# A nanobody interface on an Algoriphagus DUF3253 protein

Target, a DUF3253 domain-containing protein from Algoriphagus: MDILETAILEMCRKYQAKSFPPSEVVQSMYPVDWKYFTEEVNQKAWELYQKGVVCLTQDGKAVDKNHFPKAEFLIYKPKDSKK

Starting nanobody: QVQLVESGGGLVQPGGSLRLSCAASGSISGFNSMGWYRQAPGKQRELVAHILNSGSTVYADSVKGRFTISRDNAKNTVYLQMNSLKPEDTAVYYCNEGQFRIDEDRPRLTLEDESWGQGTQVTVSS

Backbone model:
């Protein structure tokens, strides 16, 4: 499991189904240089979204799985209310 | 404890190329990222490039398209290929390695250890 994937999933656990921006993931890891890592978090979150592991939203709406978003989005992981 | 040894610095004319190497030894974790930083006289140390354990790469805007970071996992070595060098690239270049772990008491990724090399001088002068 890679570092960015792990960081996203641990942030999902911290927020317990609440949304957070990709920048928050890297700000805890790289407080000075986080802006250079945000695009890599965007790409990793997109991969996890394609796999059904996390959800991405823009303006409260689900991001289209067919088009990688050019604008900022939020990440969350739904609570598993079924078993 | 990780030890980092840089090499490959030197004097080069504008437009030239250099290849820096950073050999890592000691207790190396697969849960790490490695990278290059630089510090010019009178300036703060700044990110140049990072390579994550997935192989994903990150670059400062000022070096994109000119510098390439790569990794040889068998040798625990990272490289920085620097092309089209400019006088503003003149600096001491430092290798960096950061190891991470999951904090079991609070779900978050924690930087456990960070190591720095001694630095290698790169001078770009006409």
């Amino acid at each position: 499991m890679d570092i960015l994937e792990t960081a996203i999933l641990e942030m999902c656990r911290k927020y317990q189904a609440k949304s957070f921006p990709p920048s928050e993931v890297v700000q805890s890891m790289y407080p000075v240089d986080w802006k250079y890592f945000t695009e890599e978090v965007n790409q990793k979150a997109w991969e996890l979204y394609q796999k059904g592991v996390v959800c991405l939203t823009q303006d409260g709406k689900a991001v289209d799985k067919n088009h990688f978003p050019k604008a900022e989005f939020l990440i969350y992981k739904p609570k598993d209310s079924k078993k | 404890q990780v030890q980092l040894v840089e090499s490959g610095g030197g004097l080069v004319q504008p437009g030239g190329s250099l290849r820096l190497s950073c050999a890592a030894s000691g207790s190396i974790s697969g849960f790490n990222s490695m990278g290059w930083y630089r510090q010019a006289p009178g300036k703060q140390r700044e990110l140049v490039a990072h390579i994550l354990n997935s192989g994903s790469t990150v670059y400062a805007d000022s070096v994109k398209g000119r510098f390439t970071i790569s990794r040889d996992n068998a040798k625990n070595t990272v490289y920085l290929q620097m092309n089209s060098l400019k006088p503003e690239d003149t600096a001491v270049y430092y290798c960096n390695e950061g190891q991470f772990r999951i904090d079991e008491d609070r779900p978050r990724l924690t930087l456990e250890d960070e190591s720095w090399g001694q630095g290698t001088q790169v001078t770009v002068s006409s």

The site combined a hydrophobic patch (target Ile3, Leu4, Ala7, Met29, Tyr30, Tyr36 and Phe37) with charged neighbours such as Glu10, Arg13 and Asp33. All structures and binding outcomes here were computed, and none was measured experimentally.

Each candidate was made from, and compared with, the best design so far. Mutated residues belong to the nanobody, and the residues they touch belong to the target. Numbering is sequential along each chain, not an antibody scheme.

## The loops facing Ile3, Glu10 and Tyr30

The first candidate changed Ile102 to Arg in CDR3, where the isoleucine lay against target Glu10. Predicted binding stayed about the same, and the mutation was not kept. The arginine touched Thr6 and formed a salt bridge with Glu10, but its charge sat near Arg13, which may have cancelled the benefit.

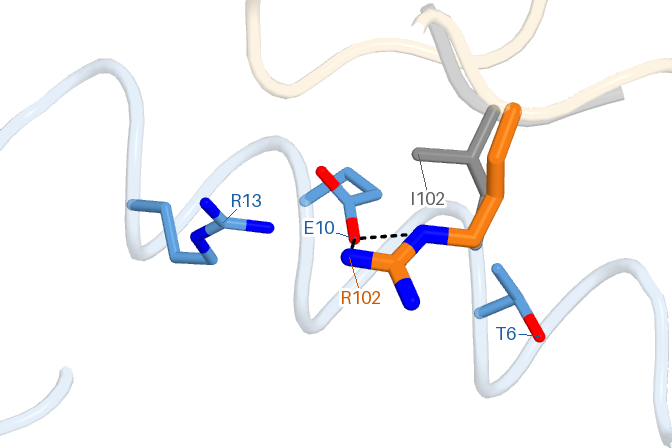
Ile102 to Arg beside target Thr6, Glu10 and Arg13, with the old side chain gray, the new one orange and target residues blue. Throughout, dashed lines are the polar contacts of just the one model drawn; the discussion ignores those that don't recur across predictions.

His50 to Leu in CDR2 came with Phe100 to Tyr in CDR3. The histidine had rested on target Phe37, and the phenylalanine on Ile3, Met29 and Tyr30. The pair was predicted to weaken binding greatly, leaving no reliable pose. A hydroxyl may fit poorly in that hydrophobic patch, but either mutation could have been responsible.

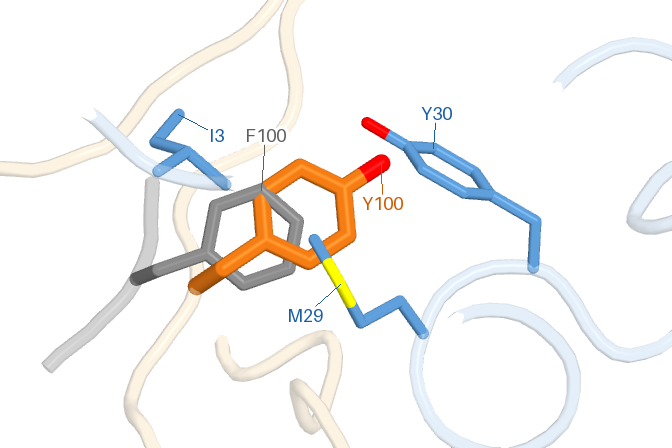
Phe100 to Tyr, overlaid on the earlier pose, with target Ile3, Met29 and Tyr30.

Next came Arg108 to Ile and Leu109 to Lys in CDR3. Arg108 only grazed target Glu10, while Leu109 nestled against Ile3, Ala7 and Met29. Predicted binding fell sharply, and the nanobody could not be placed with confidence. Burying a charge among nonpolar side chains was a likely cause, though it was not tested alone.

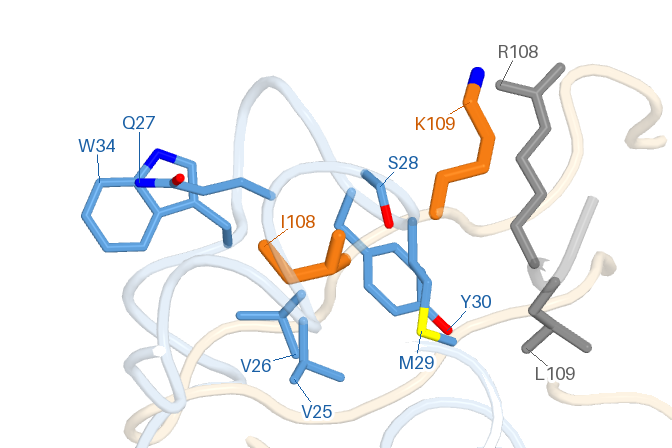
Arg108 to Ile and Leu109 to Lys, overlaid on the earlier pose, near target Ser28, Met29 and Tyr30.

In CDR1, Phe31 to Tyr added a hydroxyl to a ring lying on target Ile3 and Thr6. This left predicted binding essentially unchanged, so phenylalanine stayed. The tyrosine kept both contacts, suggesting that the ring did the work.

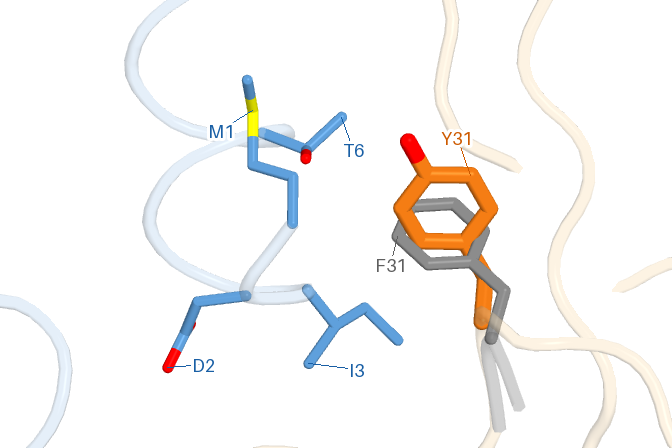
Phe31 to Tyr near target Met1, Asp2, Ile3 and Thr6.

Another candidate combined Ser33 to Val in CDR1 with Ile102 to Ser. Ser33 had hydrogen-bonded to target Tyr30, and Ile102 had touched Glu10. The mutations were predicted to weaken binding severely, and no dependable pose emerged. Valine has no hydroxyl for that bond and serine offers little packing surface, so both may have contributed.

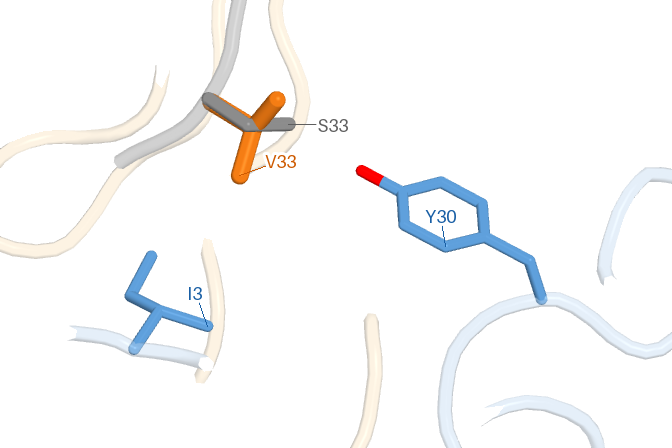
Ser33 to Val with target Ile3 and Tyr30.

## CDR2 and the flanks of CDR3

Asn53 to Arg replaced a CDR2 residue that touched target Ile3 and hydrogen-bonded to its backbone. It was predicted to weaken binding. The arginine barely reached Ile3, and the bond disappeared. A short amide probably suited this exposed backbone better than a long, charged side chain.

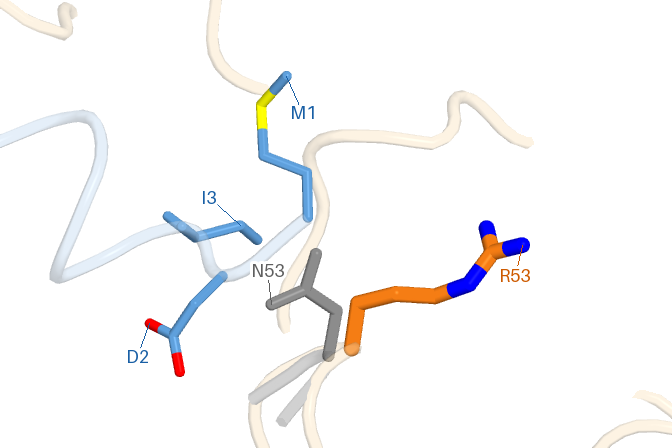
Asn53 to Arg near target Met1, Asp2 and Ile3.

Gly98 to Lys added a side chain at a CDR3 position with no steady target contact. The mutation was predicted to strengthen binding, and this became the best design so far. The lysine lay against target Tyr30, where its hydrocarbon stem may have filled unused space. Binder Leu52 also gained contact with Phe37, and binder Leu111 with Ser28 and Met29, although binder Leu47 left Phe37 and Asn53 lost its backbone bond.

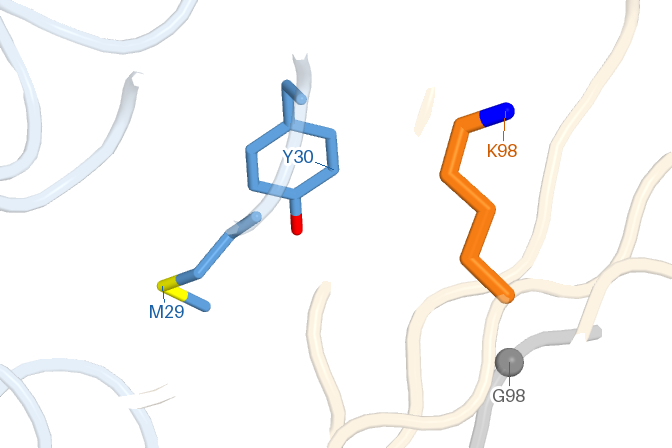
Gly98 to Lys beside target Met29 and Tyr30.

Val58 to Gly removed a CDR2 side chain that sat on target Tyr36 and Phe37. A large loss of binding was predicted, with no trustworthy pose. Glycine presumably left those rings uncovered and may also have loosened the local backbone.

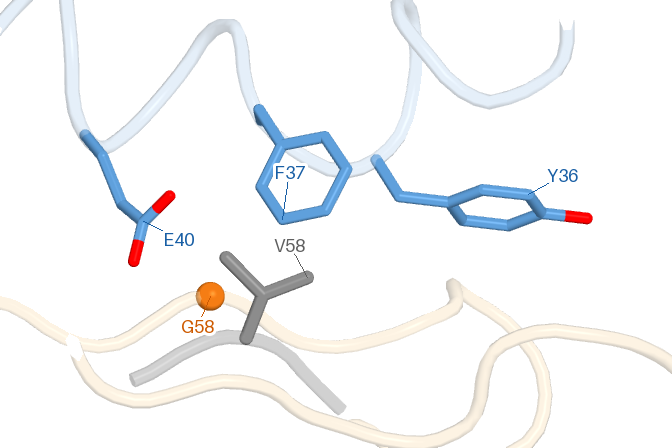
Val58 to Gly with target Tyr36, Phe37 and Glu40.

Leu111 to Ala shortened a CDR3 residue that touched target Met29 and Pro31 and shared a backbone hydrogen bond with Ser28. The candidate was predicted to strengthen binding and became the best design so far. Alanine made no steady contact, but binder Asn53 now bonded to the backbone of Met1 and Ile3, and binder Ile102 reached Thr6. The smaller residue may have let the nanobody settle better elsewhere.

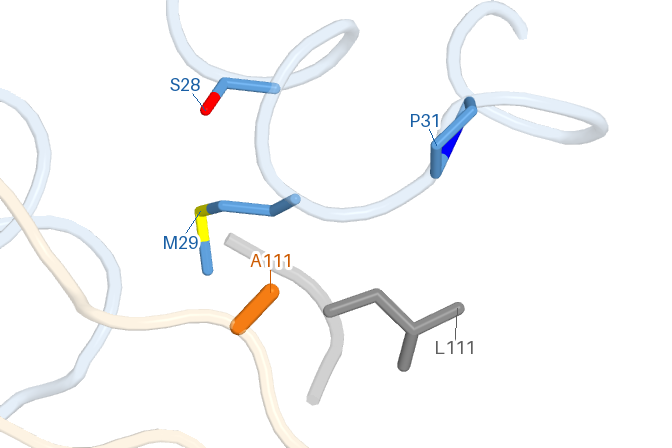
Leu111 to Ala near target Ser28, Met29 and Pro31.

Ser54 to Gly altered a CDR2 residue that only brushed target Asp2. This was predicted to weaken binding. The glycine lightly touched Met1 and Asp2, and binder Leu47 gained contacts with Asp33 and Phe37. These contacts did not explain the loss, though extra loop flexibility might.

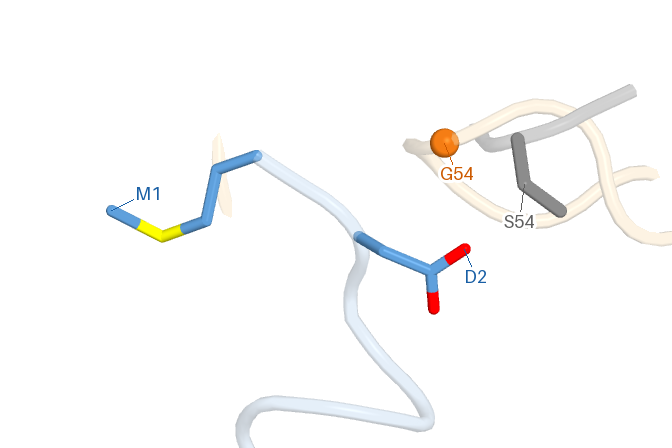
Ser54 to Gly beside target Met1 and Asp2.

## The hydrophobic centre and its charged rim

Phe100 to Pro was paired with Glu112 to Asp in CDR3. The phenylalanine spanned target Ile3, Met29 and Tyr30, whereas Glu112 had no lasting contact. Together they were predicted to weaken binding substantially. Proline kept Ile3 and Met29 but missed Tyr30, and binder Ser33 lost its bond to that tyrosine. Asp112 also had no steady partner, making proline the likelier cause.

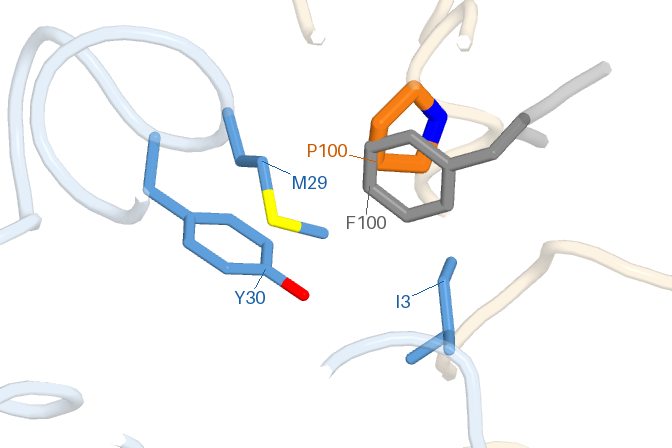
Phe100 to Pro with target Ile3, Met29 and Tyr30.

The next candidate carried Leu52 to Val and Asn53 to Tyr. Leu52 touched target Ile3, Leu4 and Phe37, while Asn53 held the backbone of Met1 and Ile3. Predicted binding was far weaker, and the pose became uncertain. Shorter hydrophobic reach and the missing amide were both plausible causes.

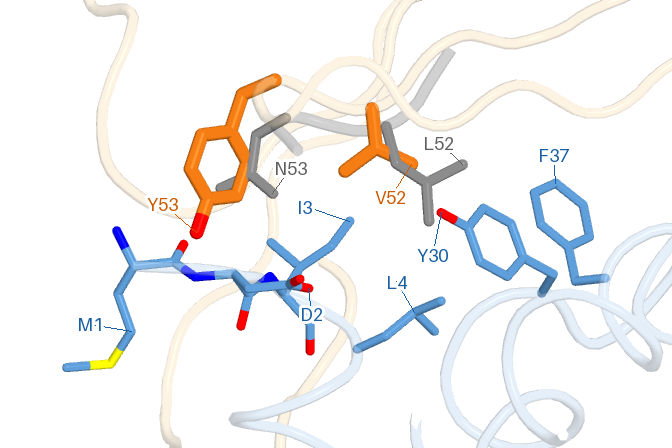
Leu52 to Val and Asn53 to Tyr, overlaid on the earlier pose, near target Met1, Ile3, Leu4 and Phe37.

His50 to Tyr and Phe100 to Ile changed the residue on target Phe37 and the one spanning Ile3, Met29 and Tyr30. The combination was predicted to weaken binding considerably. Tyr50 still met Phe37, but Ile100 retained only Ile3. This pointed to the lost phenyl ring, without clearing Tyr50.

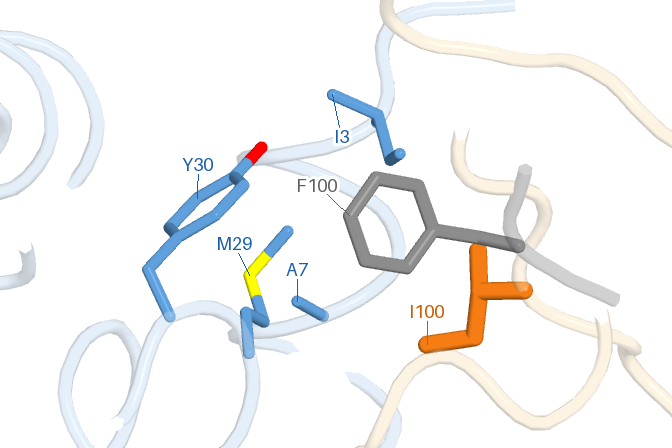
Phe100 to Ile with target Ile3, Ala7, Met29 and Tyr30.

Pro107 to Arg and Arg108 to Ser shifted a positive charge along CDR3. The proline had lain against target Arg13 and Lys14, and the arginine had skimmed Glu10 and Ser28. The pair was predicted to strengthen binding and became the best design so far. Arg107 formed a salt bridge with Glu10 and touched Lys14, while Ser108 remained peripheral. The charge was probably better placed, though neither mutation was tested separately.

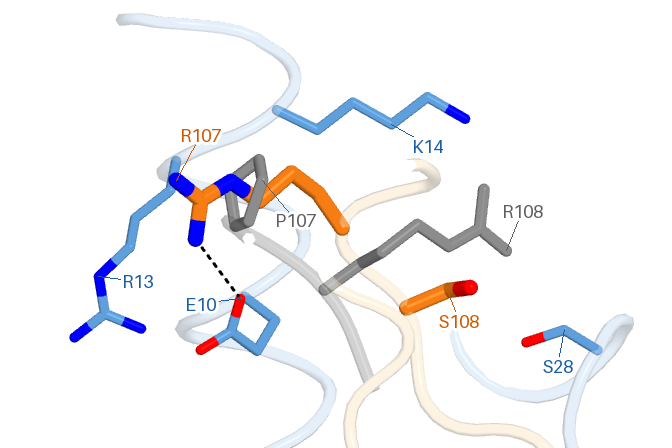
Pro107 to Arg and Arg108 to Ser near target Glu10, Arg13, Lys14 and Ser28.

## Around Ile3 and the target's aromatic residues

Asn32 to Tyr in CDR1 accompanied Asn53 to Leu. Asn32 barely met target Ile3, while Asn53 bonded to the backbone of Met1 and Ile3. A steep drop in binding was predicted. Both new side chains only grazed Ile3. Leucine's side chain cannot form hydrogen bonds, a likely cost, but Tyr32 may have shared the blame.

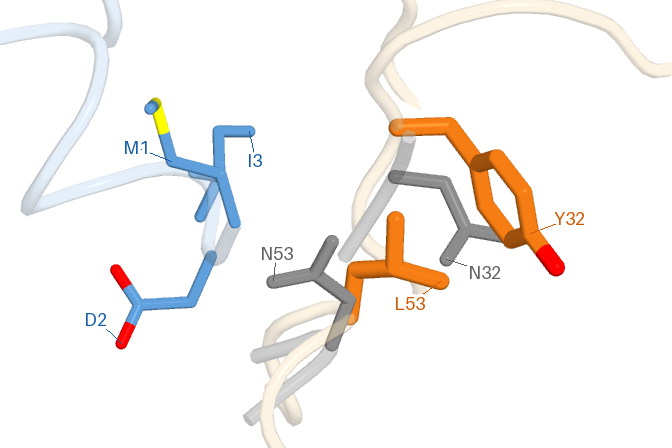
Asn32 to Tyr and Asn53 to Leu near target Met1, Asp2 and Ile3.

Val58 to Thr swapped a methyl for a hydroxyl on a residue then touching target Tyr36, Phe37 and Glu40. It was predicted to weaken binding greatly. The pose shifted, threonine barely reached Tyr36, and binder Ser33 lost its bond to Tyr30. A new salt bridge from binder Lys98 to Asp33 did not compensate. Together with the glycine result, this suggested a need for nonpolar bulk.

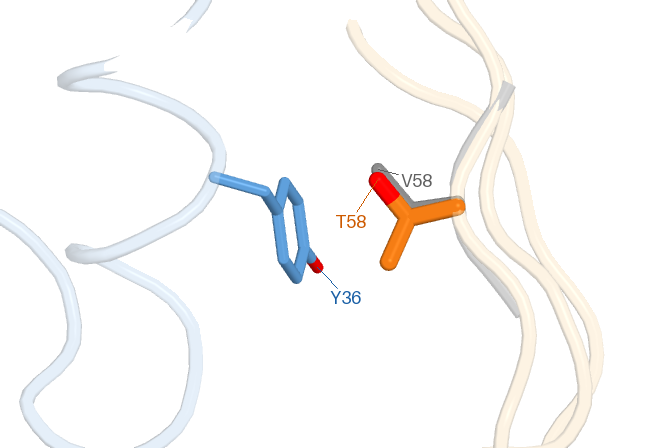
Val58 to Thr beside target Tyr36, with the old binder overlaid on the new pose.

Phe100 to Pro was then tried alone, again replacing the ring on target Ile3, Met29 and Tyr30. Predicted binding was much weaker. Proline touched only Ile3, and binder Phe31, Ser33 and Ile102 lost their contacts with Thr6, Tyr30 and Glu10, respectively. The ring probably helped seat its neighbours, and proline may also have distorted the loop.

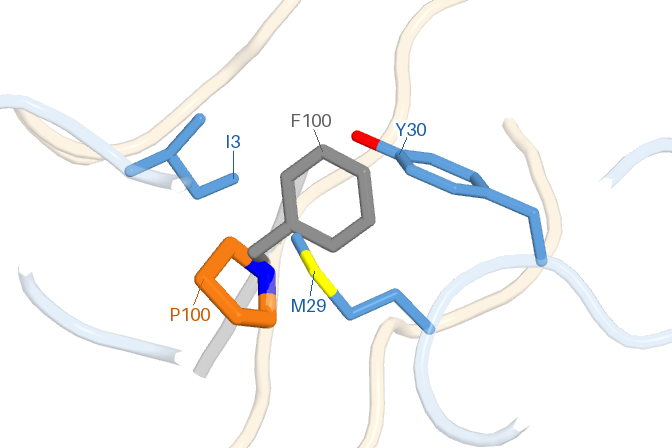
Phe100 to Pro among target Ile3, Met29 and Tyr30.

Ser33 to Ile replaced the hydrogen-bond partner of target Tyr30. This mutation was predicted to weaken binding drastically, and no convincing pose remained. Like valine, isoleucine is branched and lacks a hydroxyl, so crowding, the lost bond or both could have been responsible.

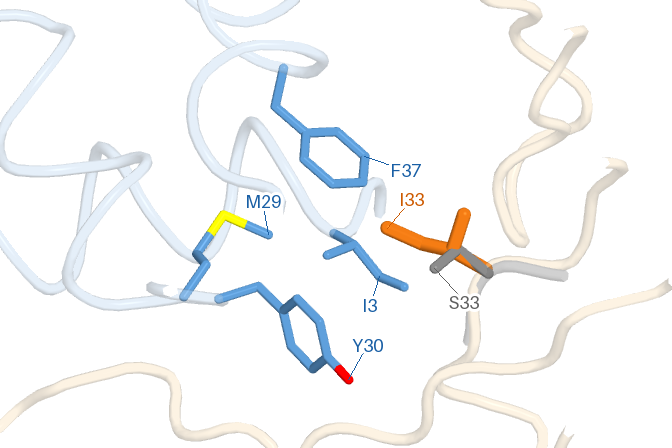
Ser33 to Ile near target Ile3, Met29, Tyr30 and Phe37.

## The full interface

The best design overall carried Gly98 to Lys, Pro107 to Arg, Arg108 to Ser and Leu111 to Ala, all in CDR3. It was predicted to bind far more strongly than the starting nanobody, with a confidently modelled interface.

Final nanobody: QVQLVESGGGLVQPGGSLRLSCAASGSISGFNSMGWYRQAPGKQRELVAHILNSGSTVYADSVKGRFTISRDNAKNTVYLQMNSLKPEDTAVYYCNEKQFRIDEDRRSLTAEDESWGQGTQVTVSS

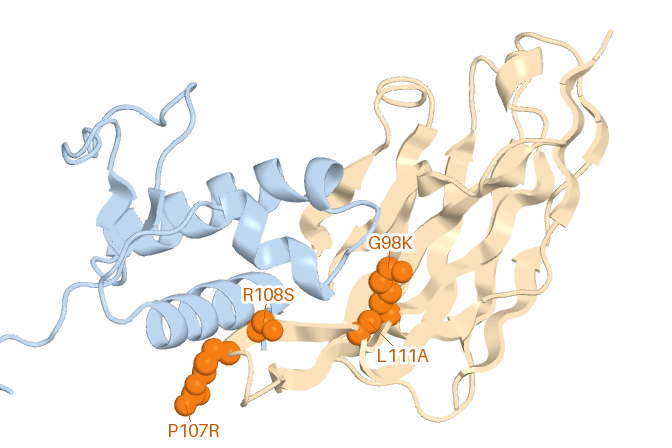
The final complex, with the target pale blue, the binder pale orange and side chains that differ from the start as orange spheres.

The predictions favored hydrophobic cover at the centre: binder Phe100 across target Ile3, Met29 and Tyr30, and binder Val58 on Tyr36 and Phe37. Binder Leu52 and Leu109 extended that cover and His50 met Phe37, although these were only changed in pairs. Either phenylalanine or tyrosine suited binder position 31.

Small polar side chains were favored at binder Ser33, bonding to target Tyr30, and Asn53, bonding to the target's N-terminal backbone. In CDR3, the predictions preferred Lys98 against Tyr30, a small residue at 111, and Arg107 reaching Glu10, accompanied by Ser108.

They argued against removing the ring at binder position 100, shrinking Val58 or making it polar, enlarging Ser33 or Asn53, and placing glycine at 54. A salt bridge alone did not ensure a predicted gain, particularly with a like charge nearby or at the expense of hydrophobic packing.